Mutating a minibinder against a glycosyl transferase domain

The target is a glycosyl transferase family 1 domain-containing protein from Pseudomonadota: MDLFCLHSRTEGFPNVLAEAMAMGLPCVTTDAGDAAMLLADTGVVVPKEDSAALAQGVGQLLALDQDARHALGMRAKARVEAEFSMVCARERFEEIYRRVLNKGAF

The starting design is a 77-residue minibinder: SPTKADVKRFFGDILRLTDEAIAANRAGDAERTVRIIKEQIAIAEKMIADHGLQDDDDYMEVLAILKNNLAGAEPNL

The site is mostly helical. It offers nonpolar side chains, including the target's M86, F93, I96, Y97 and V100, among charged ones such as R79, E83, R90 and R99. The binder has three helices and meets this surface mainly with its first and third. All the structures and outcomes described here are computed, with scoring at the binding interface, and none is measured.

The first trial is L15I, in the binder's first helix. Does the branching of this side chain matter?

Result: The design ranks about level with the start, which stays in place. Isoleucine keeps leucine's contacts with the target's R90 and E94 and adds F93, while the binder's R26 loses its packing against target E83. The two similarly sized, nonpolar residues seem interchangeable here.

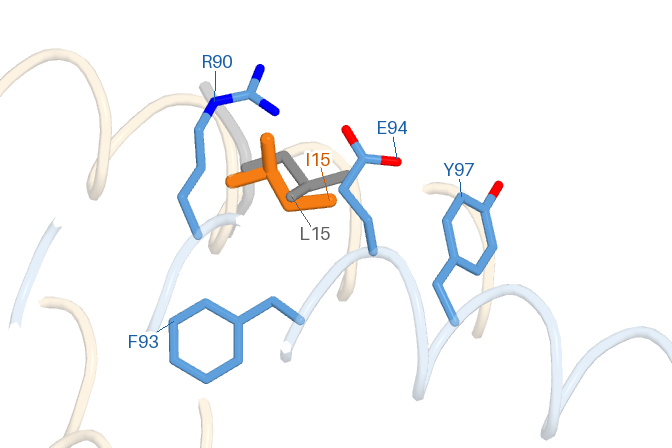
L15I beside target R90, F93, E94 and Y97, with the old side chain gray, the new one orange and target residues blue. In every panel, a dashed line is a polar contact in that particular model; the discussion ignores those that don't recur across predictions.

What happens with N25H, near the end of the same helix?

Result: This is a predicted gain, and it becomes the best design so far. Asparagine touches the target's M86 and hydrogen bonds through its own backbone to target R79. Histidine keeps both, adds a hydrogen bond to the backbone of R79, and rests against R79 and E83. Its flat, polar ring probably covers this partly charged patch better than the smaller amide.

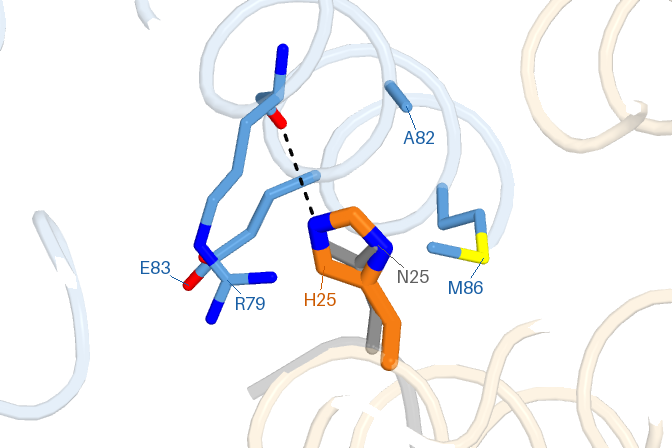
N25H with target R79, A82, E83 and M86.

How does L15I fare with H25 in place?

Result: The prediction is essentially unchanged, so leucine stays. Isoleucine again adds the target's F93 to R90 and E94, without any evident benefit.

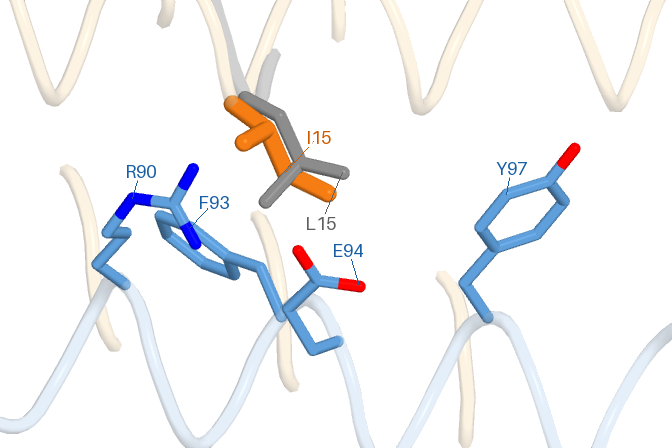
L15I with target R90, F93, E94 and Y97.

What does H25L do, exchanging the ring for a branched hydrocarbon?

Result: It ranks worse than the best design so far. Leucine holds on to the target's E83 and M86, picks up A82 and retains its own backbone bond to R79. However, it neither lies against R79 nor bonds to that residue's backbone. The new nonpolar contact apparently cannot replace what the ring supplies.

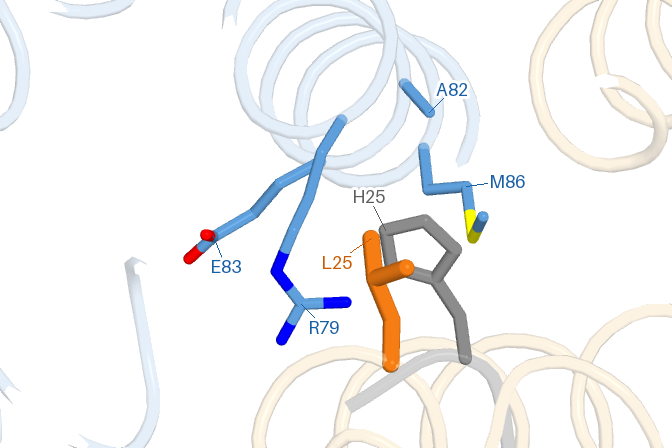
H25L with target R79, A82, E83 and M86.

How does a much larger side chain do in the middle of the first helix, with T18W?

Result: The two designs score about the same, and threonine stays. Where threonine touches only the target's R90, tryptophan also reaches M86, A89 and F93 and hydrogen bonds to the backbone of M86. Elsewhere, binder V7 gains target F106 and binder H25 gains A82. But H25 loses its bond to the R79 backbone, and binder I22 and R26 lose packing against V87 and E83, respectively. The gains and losses may cancel.

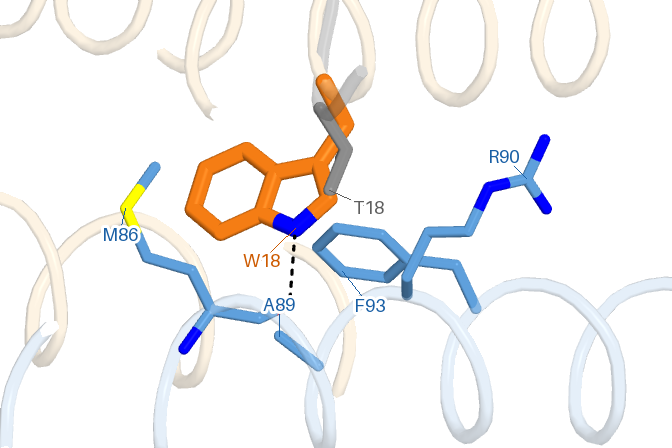
T18W with target M86, A89, R90 and F93.

What about R26H, next door to the binder's H25?

Result: The mutation comes out behind in the prediction. In the best design so far, arginine forms salt bridges with the target's D34 and E83, and its backbone bonds to R79. Histidine touches M37 and E83 and hydrogen bonds to E83, but gives up the salt bridges and the R79 bond. Being shorter and usually neutral, it is probably a poorer partner for these acidic residues.

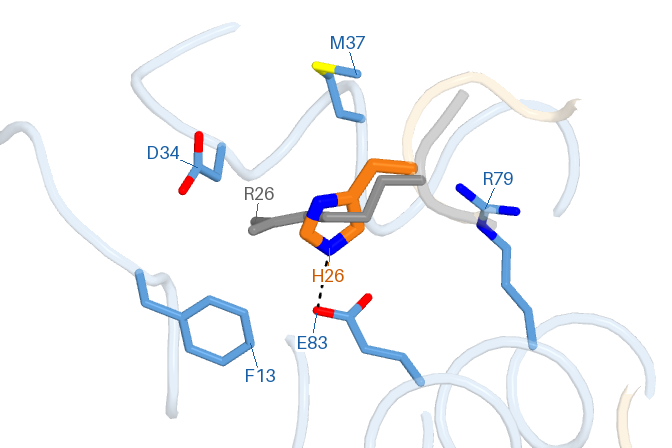
R26H with target F13, D34, M37, R79 and E83.

At the other end of the first helix, what is the effect of V7Y?

Result: The ranking hardly moves, and valine is kept. Tyrosine preserves the contacts with the target's Y97 and V100 and extends to L101, while binder L15 gains target F93. This nonpolar patch seems to have room for a ring without needing one.

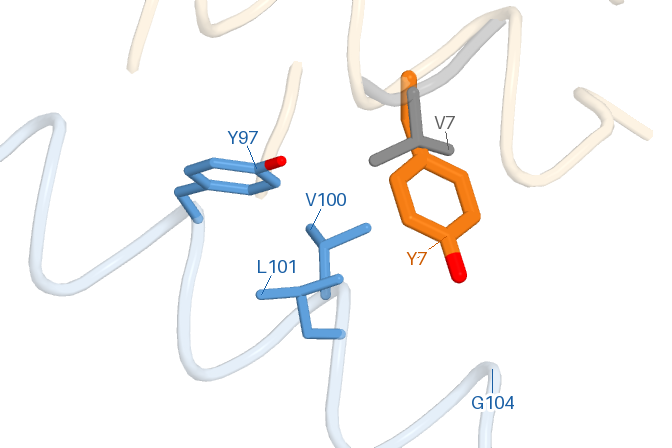
V7Y with target Y97, V100, L101 and G104.

In the third helix, how does D58Y, which trades a charge for a ring, compare?

Result: It scores level with the best design so far and is not adopted. Aspartate touches the target's I96 and V100 and forms salt bridges with R99 and K103. Tyrosine lies against all of these without the charge pairing, and binder E61 also loses its bridge to R99. Packing along the long arginine and lysine side chains may make up the difference.

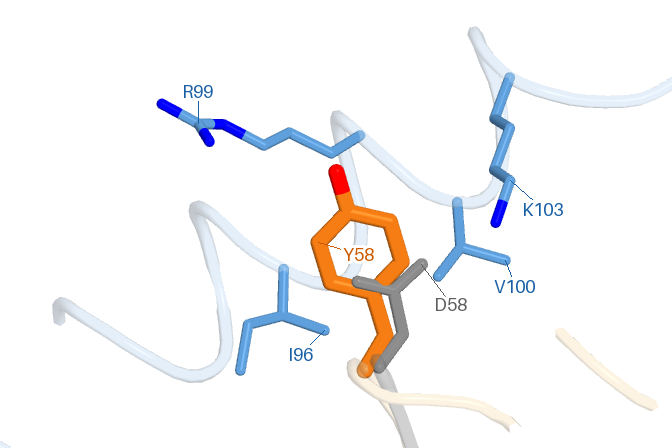
D58Y with target I96, R99, V100 and K103.

Does D56S, in the binder loop just before that helix, make a difference?

Result: There is no clear predicted change, so aspartate remains. It only grazes the target's K103, and serine has no consistent contact with the target. There seems to be little here to lose.

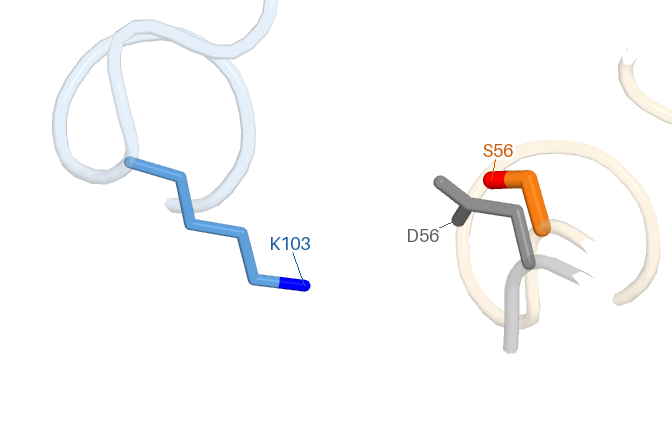
D56S near target K103.

How does the flexible side chain introduced by H25M perform?

Result: This is a predicted loss. Like leucine, methionine sits against the target's A82, E83 and M86, but it loses all of histidine's interactions with R79. The backbone bond from binder R26 to R79 goes too. Weaker engagement of R79 is again a plausible cause.

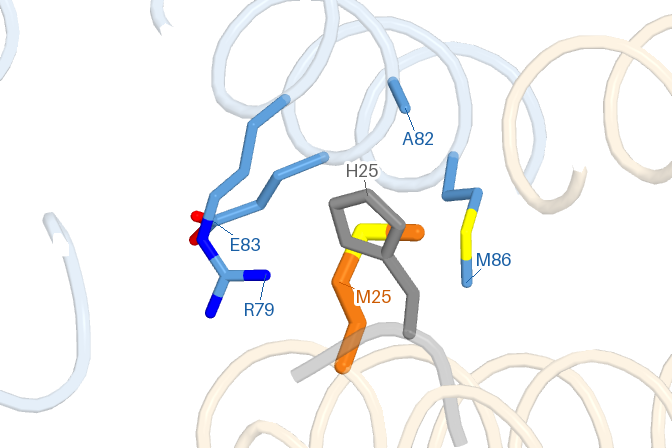
H25M with target R79, A82, E83 and M86.

What follows from P75K, near the end of the binder's third helix?

Result: It comes out ahead in the prediction and is carried forward with H25 as the best design so far. Proline has no lasting contact with the target, and lysine only brushes A78. The larger change is at the binder's neighboring N76, which now rests against target A78 and hydrogen bonds to the backbones of A78 and R79. Proline restricts backbone shape and lacks an amide hydrogen, so removing it may let the helix end settle against the target.

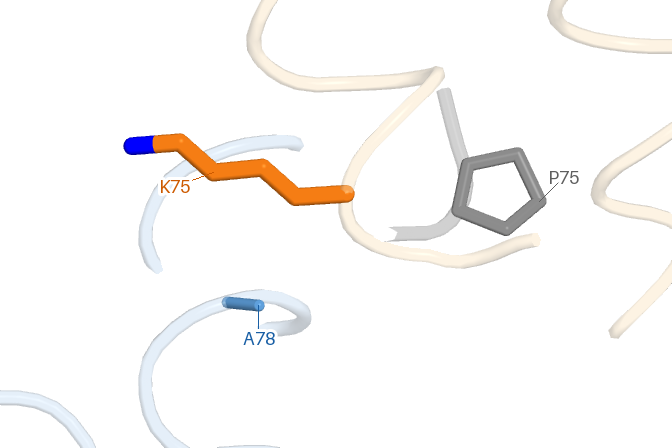
P75K near target A78, with the old binder laid onto the new pose.

Does L15I behave differently alongside H25 and K75?

Result: Once more it ranks about the same, and leucine is retained. The contacts repeat as well, with isoleucine touching the target's F93 in addition to R90 and E94.

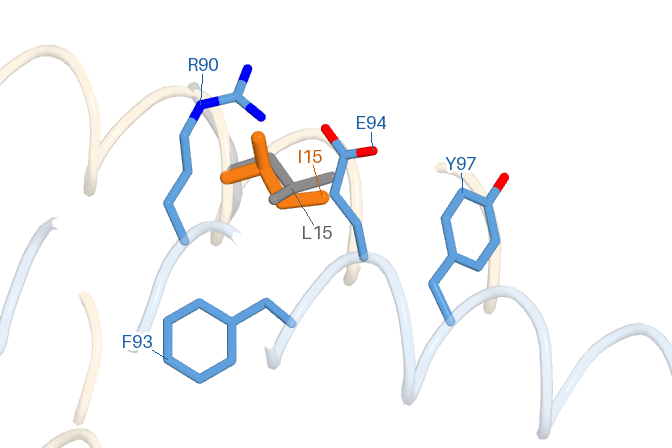
L15I beside target R90, F93, E94 and Y97.

What happens when H25N restores the original residue in this design?

Result: It scores far below the best design so far. Asparagine keeps only the contact with target M86 and its own backbone bond to R79. The packing against R79 and E83 and the bond to the R79 backbone disappear, and binder N76 loses its bond to the A78 backbone. This suggests that H25 also helps hold the end of the third helix in position.

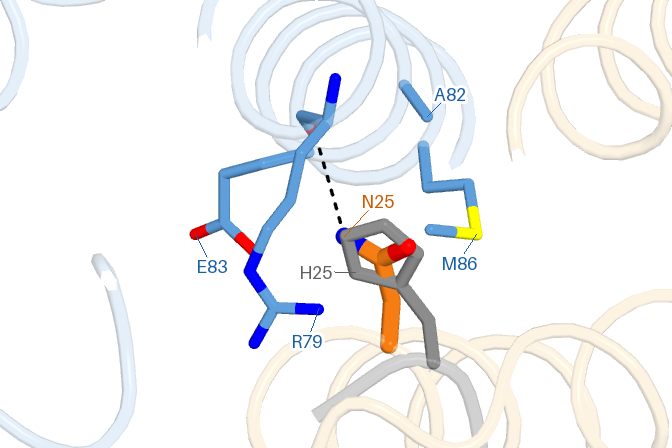
H25N with target R79, A82, E83 and M86.

One helical turn before H25, what does I22Y do?

Result: The predicted loss is large. Tyrosine keeps isoleucine's contacts with the target's M86 and V87, and also touches and hydrogen bonds to E83. Its neighbors rearrange, however. Binder H25 bonds to E83 in place of the R79 backbone, and binder R26 loses both its bond to R79 and its packing against E83. The bulky ring probably crowds a region that compact isoleucine already fits.

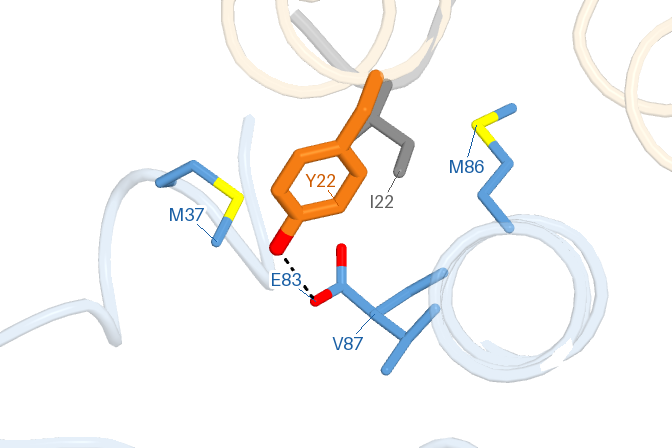
I22Y with target M37, E83, M86 and V87.

How does N76F, a swap from amide to aromatic ring near the binder's end, turn out?

Result: The design ranks worse, so asparagine stays. Phenylalanine lies against the target's A78 and R79, but the hydrogen bonds to their backbones are gone, as is the contact between binder T33 and target M86. Exposed backbone groups favor a polar partner, which likely explains the preference.

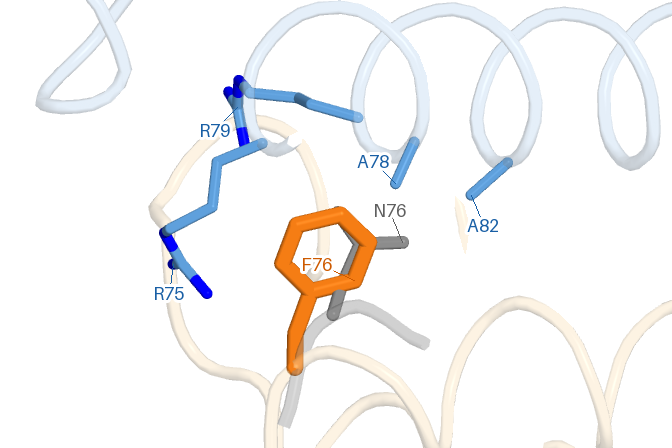
N76F with target R75, A78, R79 and A82.

What is the effect of T3V, in the loop that opens the binder?

Result: The prediction stays about where it was, and the mutation is dropped. Threonine makes only glancing contact with the target's F106, and valine has no stable partner on the target. Binder V7 also loses target Y97 and V100, which suggests that this edge of the interface is forgiving.

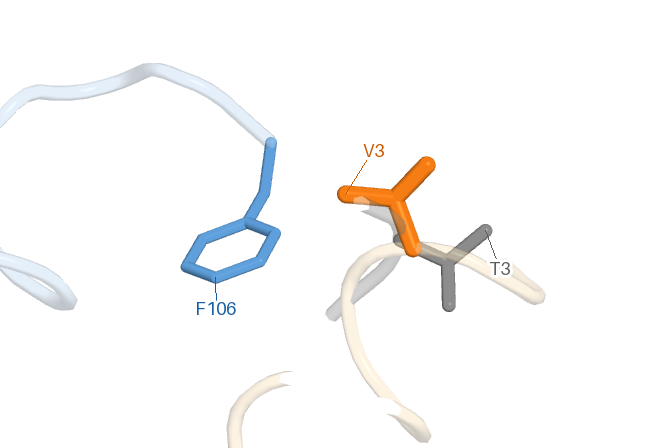
T3V near target F106.

Back in the third helix, how does the larger ring of D58W compare with aspartate?

Result: It comes out neither ahead nor behind, leaving D58 in place. Tryptophan covers the target's I96, R99 and V100 but cannot form the salt bridges to R99 and K103. Binder D56 now pairs with K103 and binder L15 gains F93, while binder E61 loses its bridge to R99 and binder K4 loses F106. As with tyrosine, one set of interactions seems to substitute for another.

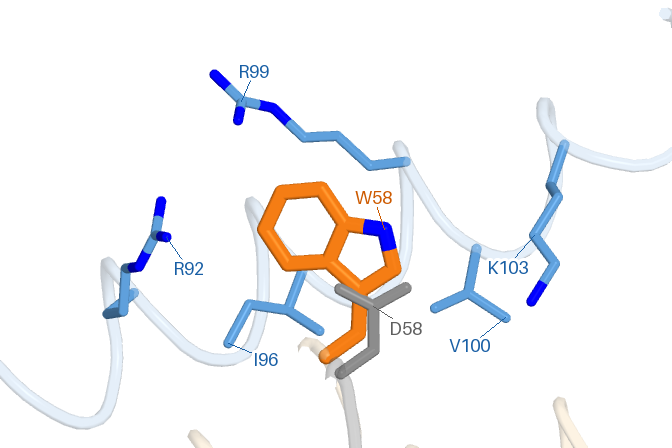
D58W with target R92, I96, R99, V100 and K103.

What happens when F11L shrinks a nonpolar side chain in the first helix?

Result: The ranking is much the same, and phenylalanine is kept. Leucine still touches the target's Y97 and V100 but no longer reaches I96. Binder L15 gains target F93 and Y97, and binder V7 trades Y97 for L101. These neighbors may compensate for the smaller residue.

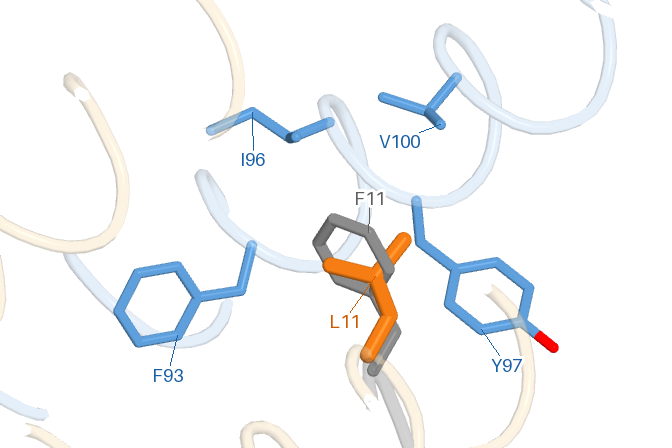
F11L with target F93, I96, Y97 and V100.

And how does H25F, a ring without nitrogen, fare?

Result: It ranks about level with histidine, which stays. Phenylalanine lies against the target's R79, A82, E83 and M86 and keeps its own backbone bond to R79. Histidine's bond to the R79 backbone is lost, as is the bond from binder R26 to R79. Of the residues tried here, only histidine and phenylalanine pack against R79, and they rank best. A flat ring beside that arginine therefore seems to matter more than the extra hydrogen bond.

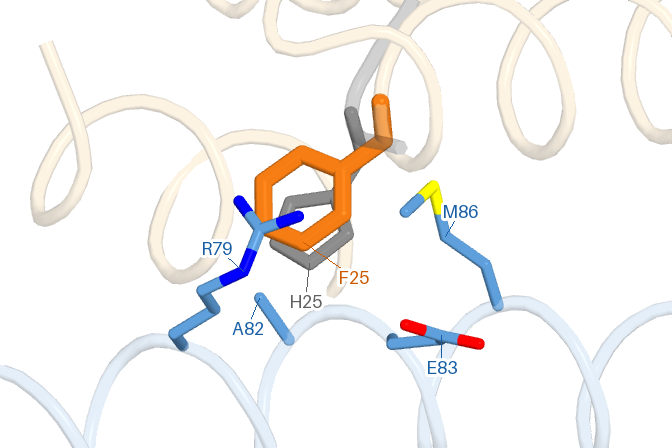
H25F with target R79, A82, E83 and M86.

The best design overall carries N25H and P75K. It ranks far better than the start, and its interface is predicted with confidence.

Its sequence is: SPTKADVKRFFGDILRLTDEAIAAHRAGDAERTVRIIKEQIAIAEKMIADHGLQDDDDYMEVLAILKNNLAGAEKNL

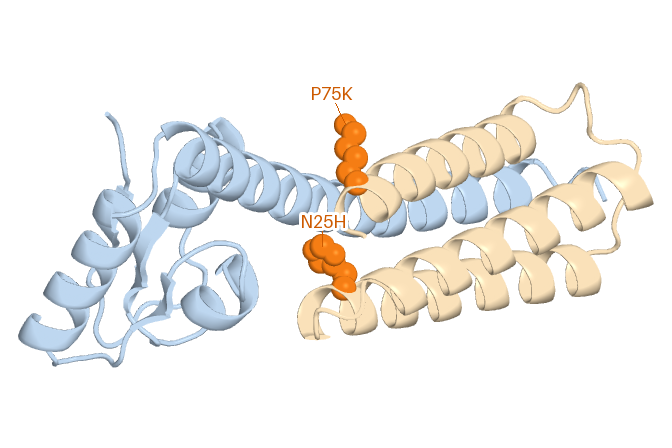
The final complex, with the target pale blue, the binder pale orange and the side chains that differ from the start as orange spheres.

The predictions favor careful fitting around the target's A78, R79, E83 and M86. On the binder, that means an aromatic ring at 25, compact isoleucine at 22, arginine at 26 for the nearby acidic residues, and a hydrogen-bonding side chain such as asparagine at 76. Lysine is preferred to proline at 75, perhaps because it frees the backbone. They disfavor leucine, methionine or asparagine at 25, tyrosine at 22, histidine at 26 and phenylalanine at 76.

The rest of the modelled interface rests on binder V7, F11, I14, L15, V62, I65 and L66 covering the surface around target F93, I96, Y97 and V100, flanked by salt bridges from binder D19, D58 and E61. Many of these positions go untested, but 7, 11 and 15 accept other hydrophobic residues, and 58 takes either an acid or an aromatic ring. Extra bulk at 7, 18 or 58 brings no predicted gain, so the predictions favor preserving this coverage while keeping a ring against the target's R79 and a polar partner for the backbone around it.